# Designing a minibinder for an acetone carboxylase gamma subunit-like protein

The surface covered by the binder ran across strands, loops and a C-terminal helix of the target, an acetone carboxylase gamma subunit-like protein from Verminephrobacter eiseniae. It mixed nonpolar side chains with charged ones and exposed backbone. The binder was a helical protein of 93 residues that met this surface mainly with its second and third helices.

Target sequence: MKINMTEALAIDMDRCGWVCRKCGHEHGPAEQNYKQGLLVYARDPRQVHQAIIDPQQYAKTFAPQPEWVRIIEYYCPQCALLVEAEYLPPGHPPVHDMQFDLASLRALAARIQGAAQ

Starting binder: GFERILRRLRRFARRYPGARNLAIMAENQARNLERRIRFFEEQLRAAGDDEDARELARAIYRYFVEKYREFLRKLRQFVRVQERLLRRRRRRR

Predicted structure:
Amino acid sequence: MKINMTEALAIDMDRCGWVCRKCGHEHGPAEQNYKQGLLVYARDPRQVHQAIIDPQQYAKTFAPQPEWVRIIEYYCPQCALLVEAEYLPPGHPPVHDMQFDLASLRALAARIQGAAQ
Amino acid sequence: GFERILRRLRRFARRYPGARNLAIMAENQARNLERRIRFFEEQLRAAGDDEDARELARAIYRYFVEKYREFLRKLRQFVRVQERLLRRRRRRR
């Protein structure tokens, strides 16, 4: 049984691991930060948030300054699907944002599969 | 809620570089948790009357809601501590 966590990412409950929803590539154990199994690309914020030079919009459109924040993108190493992006201060490690109680999650999944039988 | 706490944290960030890093992290964490909550709200709607799909989506939804509440509690506590330390520095001068 696979539990979809995002548009790009799922947990395989049988193997207890992170998987790519597009190609099925395994990104490592589910208790580990899934970002450890992904390709990392640090992007200049000005490439994403370009200022628009328009007198009617000038005060509303500013790009973030690169010395304050970096945009970190994480890609599936097999199919290049963009899995996650985050805004981090320079030098900050990847945020471990999905730390489930895997025993509880596995028990729920098993109960659901048992009920369907 | 979060917007008020973030505004207080950004005031510290103008004076203290450590608070600047925390403000960026806090905003990123809040956006990630809100995006996760929104994803499972959509899964609940998409499940319709499929009770198994709804139960699973609801359990994970509750996990992220609890994480968001815990995050806000910790952030509020941190801001309160920093404000107290700033007041102590003023009194010593």
């Amino acid at each position: 049984m696979k539990i979809n966590m995002t548009e790009a990412l799922a947990i395989d409950m049988d193997r207890c691991g992170w998987v790519c929803r597009k190609c099925g590539h395994e990104h490592g154990p589910a208790e580990q930060n899934y970002k450890q199994g992904l390709l990392v690309y640090a992007r200049d914020p000005r490439q994403v948030h370009q200022a628009i030079i328009d007198p009617q919009q000038y005060a509303k459109t500013f790009a973030p300054q690169p010395e304050w924040v970096r945009i970190i993108e994480y890609y599936c190493p097999q199919c290049a699907l963009l899995v996650e992006a985050e805004y981090l201060p320079p030098g900050h490690p990847p945020v471990h944002d999905m730390q489930f109680d895997l025993a509880s999650l596995r028990a729920l999944a098993a109960r659901i599969q048992g009920a369907a039988q | 809620g979060f917007e008020r706490i973030l505004r207080r944290l950004r005031r510290f960030a103008r004076r203290y570089p450590g608070a600047r890093n925390l403000a960026i992290m806090a905003e990123n964490q809040a956006r990630n948790l809100e995006r996760r909550i929104r994803f499972f709200e959509e899964q609940l709607r998409a499940a319709g009357d499929d009770e198994d799909a709804r139960e699973l989506a609801r359990a994970i939804y509750r996990y992220f809601v609890e994480k968001y509440r815990e995050f806000l509690r910790k952030l509020r506590q941190f801001v309160r501590v920093q404000e107290r330390l700033l007041r102590r520095r003023r009194r010593r001068r």

All structures were predicted, and every outcome was computed from their interfaces rather than measured. Each design made one or two swaps in the running best, initially the starting binder, and was compared with it. Target residues are marked as such, and all others are the binder's.

## 1. G18->I

G18, in helix 2, made no consistent contact with the target. With isoleucine there, the design was more likely to bind, by the model, and became the running best. I18 also lacked a lasting contact, but N32 gained hydrogen bonds to target E84 and the backbone of target A85. Replacing a flexible glycine may have steadied the helix.

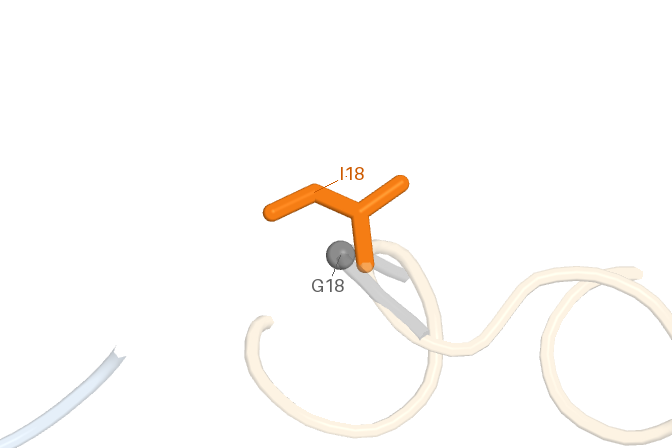
G18->I, with the old binder laid onto the new pose and no target residue near enough to draw; close-ups show old side chains in gray, new ones in orange and target residues in blue. In every panel, a dashed line is a polar contact in that particular model; the text follows the consensus of the predictions, so the two can differ.

## 2. N21->Q and D52->N

N21 in helix 2 rested on target W68, while D52 in helix 3 touched target I112 and formed a salt bridge with target R111. The model rated binding about equally likely, so the running best stayed. Q21 added target P64, and N52 kept I112 while hydrogen-bonding to R111. The negative charge at 52 appeared dispensable.

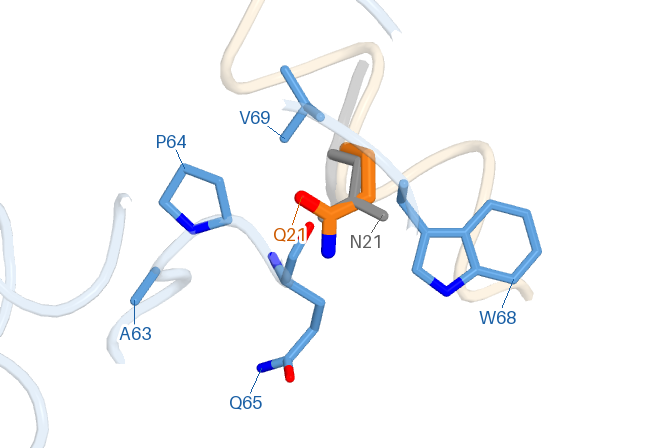
N21->Q beside target P64, W68 and V69.

## 3. F39->D and F64->L

F39 in helix 2 lay across target N4, M5, T6 and E7, and F64 in helix 3 met target M98 and F100. Binding became far less likely, by the model, and both swaps were dropped. The complex could not be placed reliably. Losing both aromatic rings, or bringing an acid near target E7, might have been responsible.

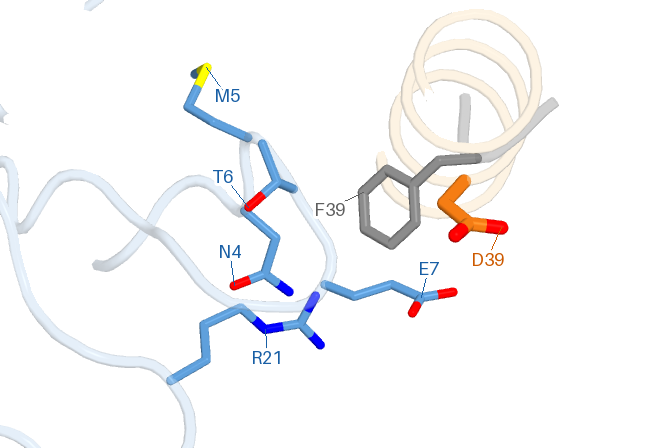
F39->D with target N4, M5, T6, E7 and R21.

## 4. R14->N and I60->L

R14 in helix 1 grazed target Y58, and I60 in helix 3 sat against target M5 and F100. The predicted chance of binding hardly moved, and neither swap was kept. N14 remained peripheral, while L60 held the same partners and added target L105. This nonpolar patch seemed to accept either branched side chain.

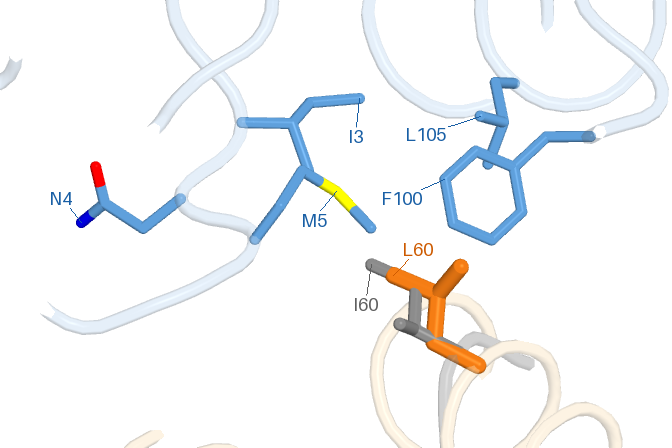
I60->L among target M5, F100 and L105.

## 5. R35->K and R36->E

Both helix 2 arginines formed salt bridges with target E84, and R36 also paired with target D97. By the model, this design was far less likely to bind, and it was discarded. No dependable binding arrangement emerged. K35 preserved its charge, so the likelier culprit was E36, an acid where target acids had met a positive partner, though the swaps were not separated.

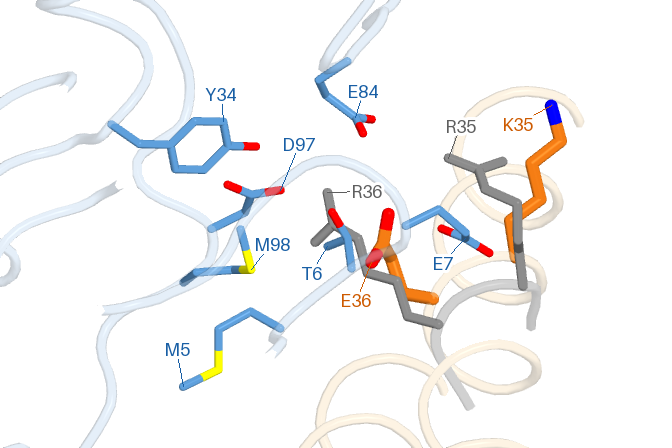
R35->K and R36->E, laid onto the earlier design's pose, near target E7, E84 and D97.

## 6. N28->Q

N28, in helix 2, leaned on target Y87. The swap left binding about as likely in the model, and the running best stood. Q28 touched the same tyrosine, suggesting that a longer amide fitted but added little.

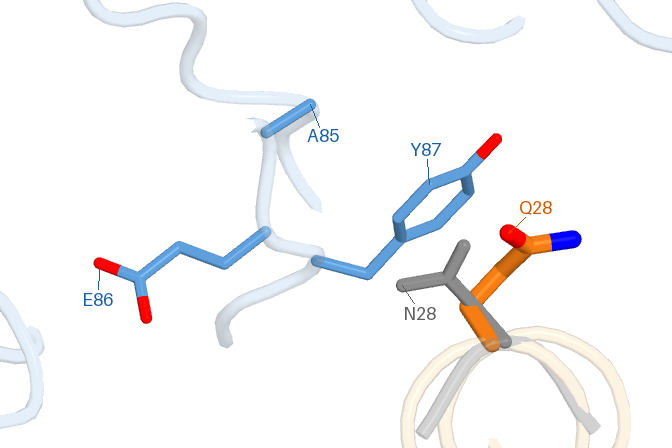
N28->Q beside target A85, E86 and Y87.

## 7. R20->Y and M25->I

In helix 2, R20 touched target F62 and hydrogen-bonded to its backbone, while M25 contacted target V69, Y87 and L88. Together the swaps made binding more likely, by the model, and both were carried forward. Y20 lost the hydrogen bond but spread over target I52, F62, A63 and P64, and I25 exchanged target L88 for P89. Broader nonpolar contact may have helped, though neither swap could be credited alone.

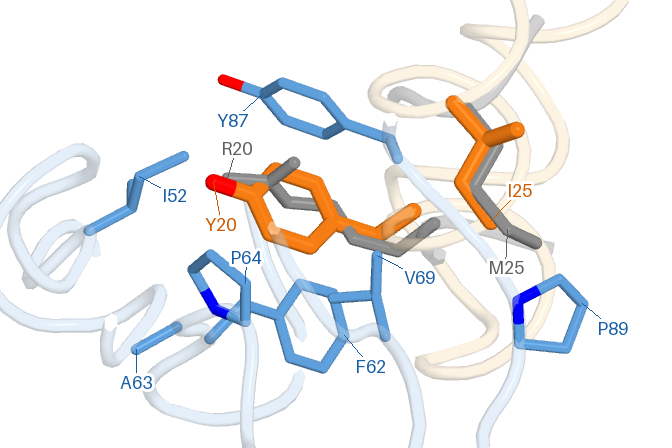
R20->Y and M25->I with target I52, F62, P64, V69, Y87 and P89.

## 8. I24->L and L56->V

I24 in helix 2 nestled against target H49, P64 and Y87, and L56 in helix 3 against target I3, L108 and I112. The model found this design more likely to bind, making it the running best. L24 kept its partners and V56 lost target I112. Elsewhere, I60 reached target I3 and N28 hydrogen-bonded to the backbone of target A85, while other contacts disappeared. The helices may have settled differently, but the contacts gave no clear explanation.

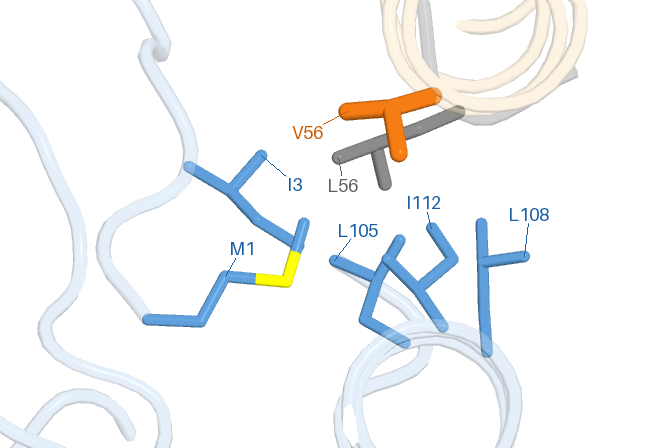
L56->V near target I3, L108 and I112.

## 9. I25->G and F64->L

I25 covered target V69, Y87 and P89, and F64 still rested on target M98 and F100. The modelled likelihood of binding fell sharply, and the pair was rejected. G25 only brushed target Y87, and L64 had no lasting partner. Both nonpolar patches probably needed more bulk, and glycine may also have loosened helix 2. F64->L had featured in design 3 too, again alongside another swap.

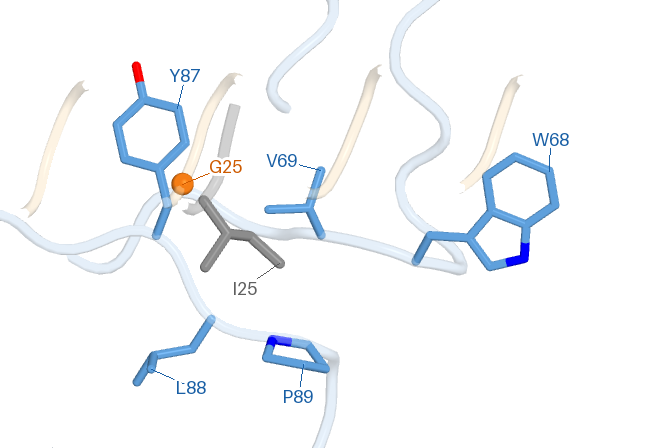
I25->G facing target V69, Y87 and P89.

## 10. R14->Q and R36->K

R14 now touched target Q57 and Y58, hydrogen-bonding to the Q57 backbone. R36 touched target T6 and bridged to target E84 and D97. Binding was about as likely as before, by the model, so the arginines stayed. Q14 merely skimmed target F62, while K36 kept T6 and E84 but lost D97. Retaining a positive charge at 36 apparently sufficed.

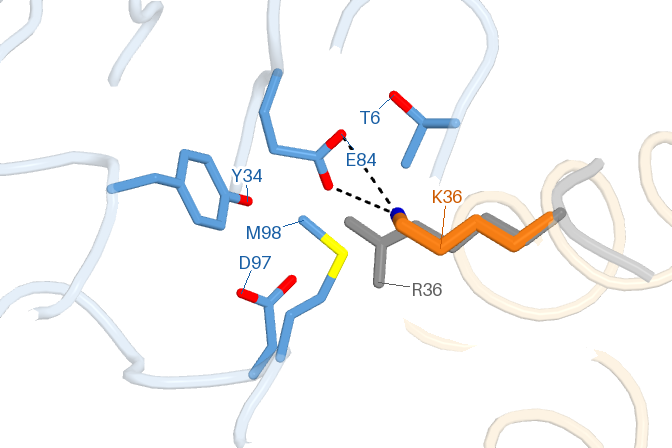
R36->K with target T6, E84 and D97.

## 11. R10->L and F40->Q

R10 in helix 1 had no regular target partner, and F40 in helix 2 lay against target M5. This design was more likely to bind, by the model, and took over as the running best. L10 met target Y58, and Q40 hydrogen-bonded to the backbone of target N4 and M5. An amide can satisfy exposed strand backbone as a phenyl ring cannot, but either swap could have produced the gain.

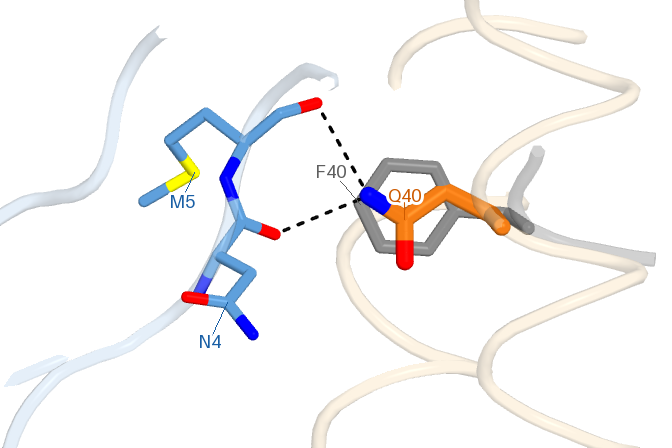
F40->Q alongside target N4 and M5.

## 12. L10->V and R36->L

L10 rested on target Y58. R36 touched target T6 and M98, hydrogen-bonded to target Y34 and paired with target E84 and D97. The model judged binding less likely, and the swaps were set aside. V10 made only glancing contact with target Q57 and Y58, and L36 retained just T6. Lost charge pairing would fit designs 5 and 10, although the shorter valine may have contributed.

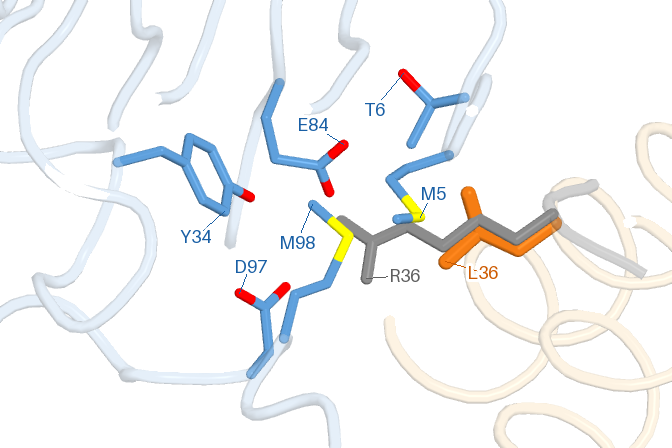
R36->L with target T6, Y34, E84, D97 and M98.

## 13. D52->S

By this point D52 contacted only target I112. Serine left the predicted chance of binding essentially level and was not adopted. S52 kept that contact, again suggesting little need for an acid here.

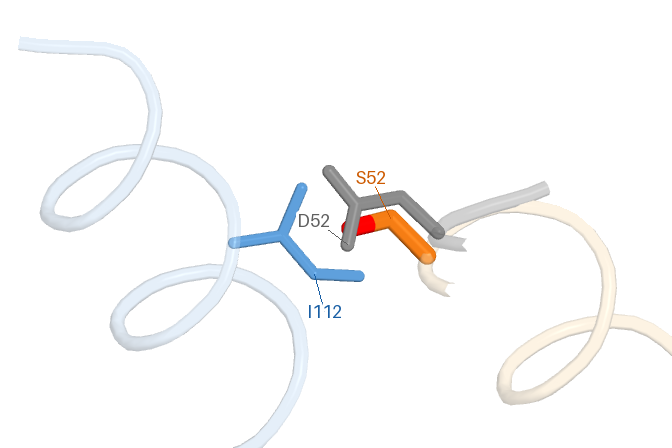
D52->S next to target I112.

## 14. R14->Q and Y20->M

R14 touched target Y58, and Y20 spanned target I53, F62, A63 and P64. By the model, the design was about as likely to bind, and the running best was unchanged. Q14 grazed target K60, and M20 held only target F62. The tyrosine's broad footprint thus seemed less important than it had looked.

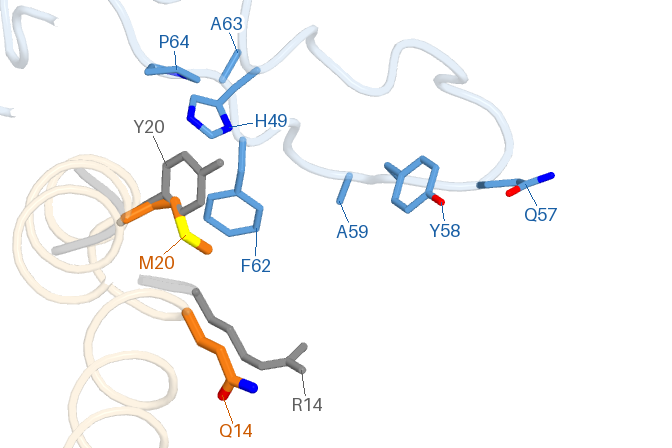
R14->Q and Y20->M near target Y58, F62, A63 and P64.

## 15. I25->M and N28->Q

I25 sat on target V69, Y87 and P89, while N28 touched target Y87 and hydrogen-bonded to the backbone of target A85. The model saw little change in the likelihood of binding, so neither swap went forward. Both residues kept their contacts, with M25 adding target L88 and Q28 adding target E86, but N32 lost its bond to the A85 backbone. Similar chemistry appeared interchangeable at these positions.

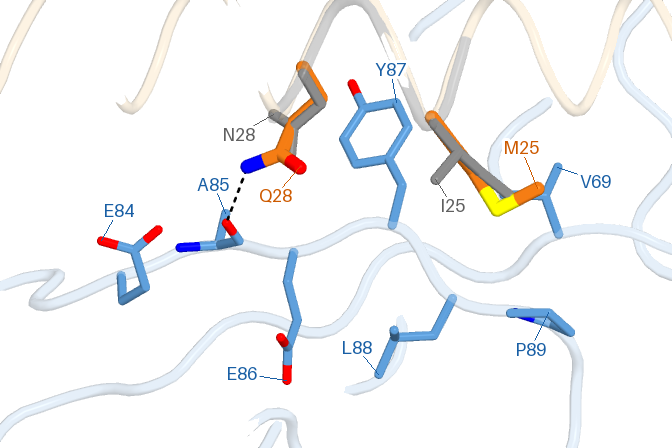
I25->M and N28->Q with target V69, A85, E86, Y87, L88 and P89.

## 16. F39->K and D52->I

F39 covered target N4, M5, T6, E7 and R21, and D52 touched target I112. The design was less likely to bind, by the model, and was not kept. I52 extended to target M1, A109 and Q113, but K39 lost the ring's contacts and sat near the like charge of target R21. Together with design 3, this suggested that position 39 suited an aromatic ring better than either charge, though neither design isolated it.

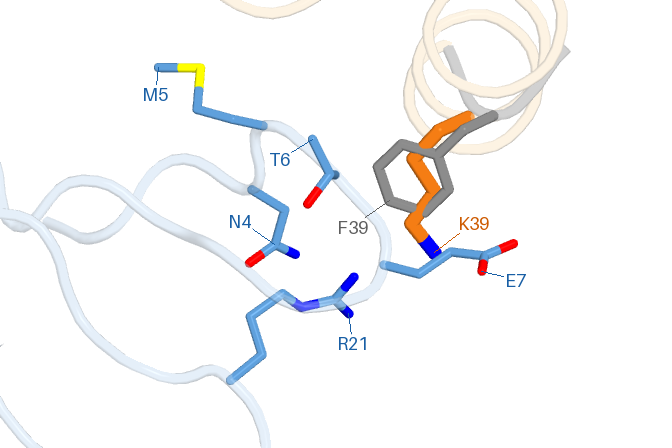
F39->K with target N4, M5, T6, E7 and R21.

## What the target wanted from a binder

Design 11 was the overall best. By the model, it was far more likely to bind than the starting binder, with a confidently predicted interface. It carried R10->L, G18->I, R20->Y, I24->L, M25->I, F40->Q and L56->V.

Final binder: GFERILRRLLRFARRYPIAYNLALIAENQARNLERRIRFQEEQLRAAGDDEDAREVARAIYRYFVEKYREFLRKLRQFVRVQERLLRRRRRRR

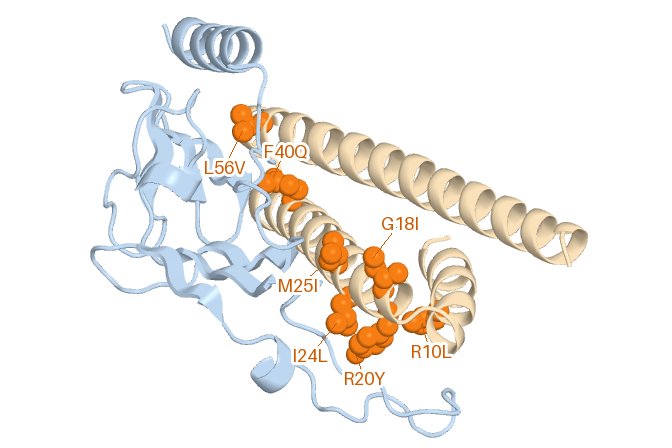
The final complex, with the target pale blue, the binder pale orange and side chains that differ from the start as orange spheres.

The predictions favored an interface carried by helices 2 and 3, although most evidence came from paired swaps. Its apparent anchors were F39 over target N4 to E7, F64 against target M98 and F100, and arginine or lysine at 36 facing target E84. Isoleucine or methionine at 25 suited target V69, Y87 and P89, and branched nonpolar residues suited 24, 56 and 60. Amides at 28, 32 and 40 hydrogen-bonded to strand backbone. Isoleucine was favored over glycine at 18, and L10 reached target Y58, while 14, 20, 21 and 52 tolerated some variety.

The predictions argued against designs with a charge at 39, an acidic or nonpolar residue at 36, leucine at 64 or glycine at 25.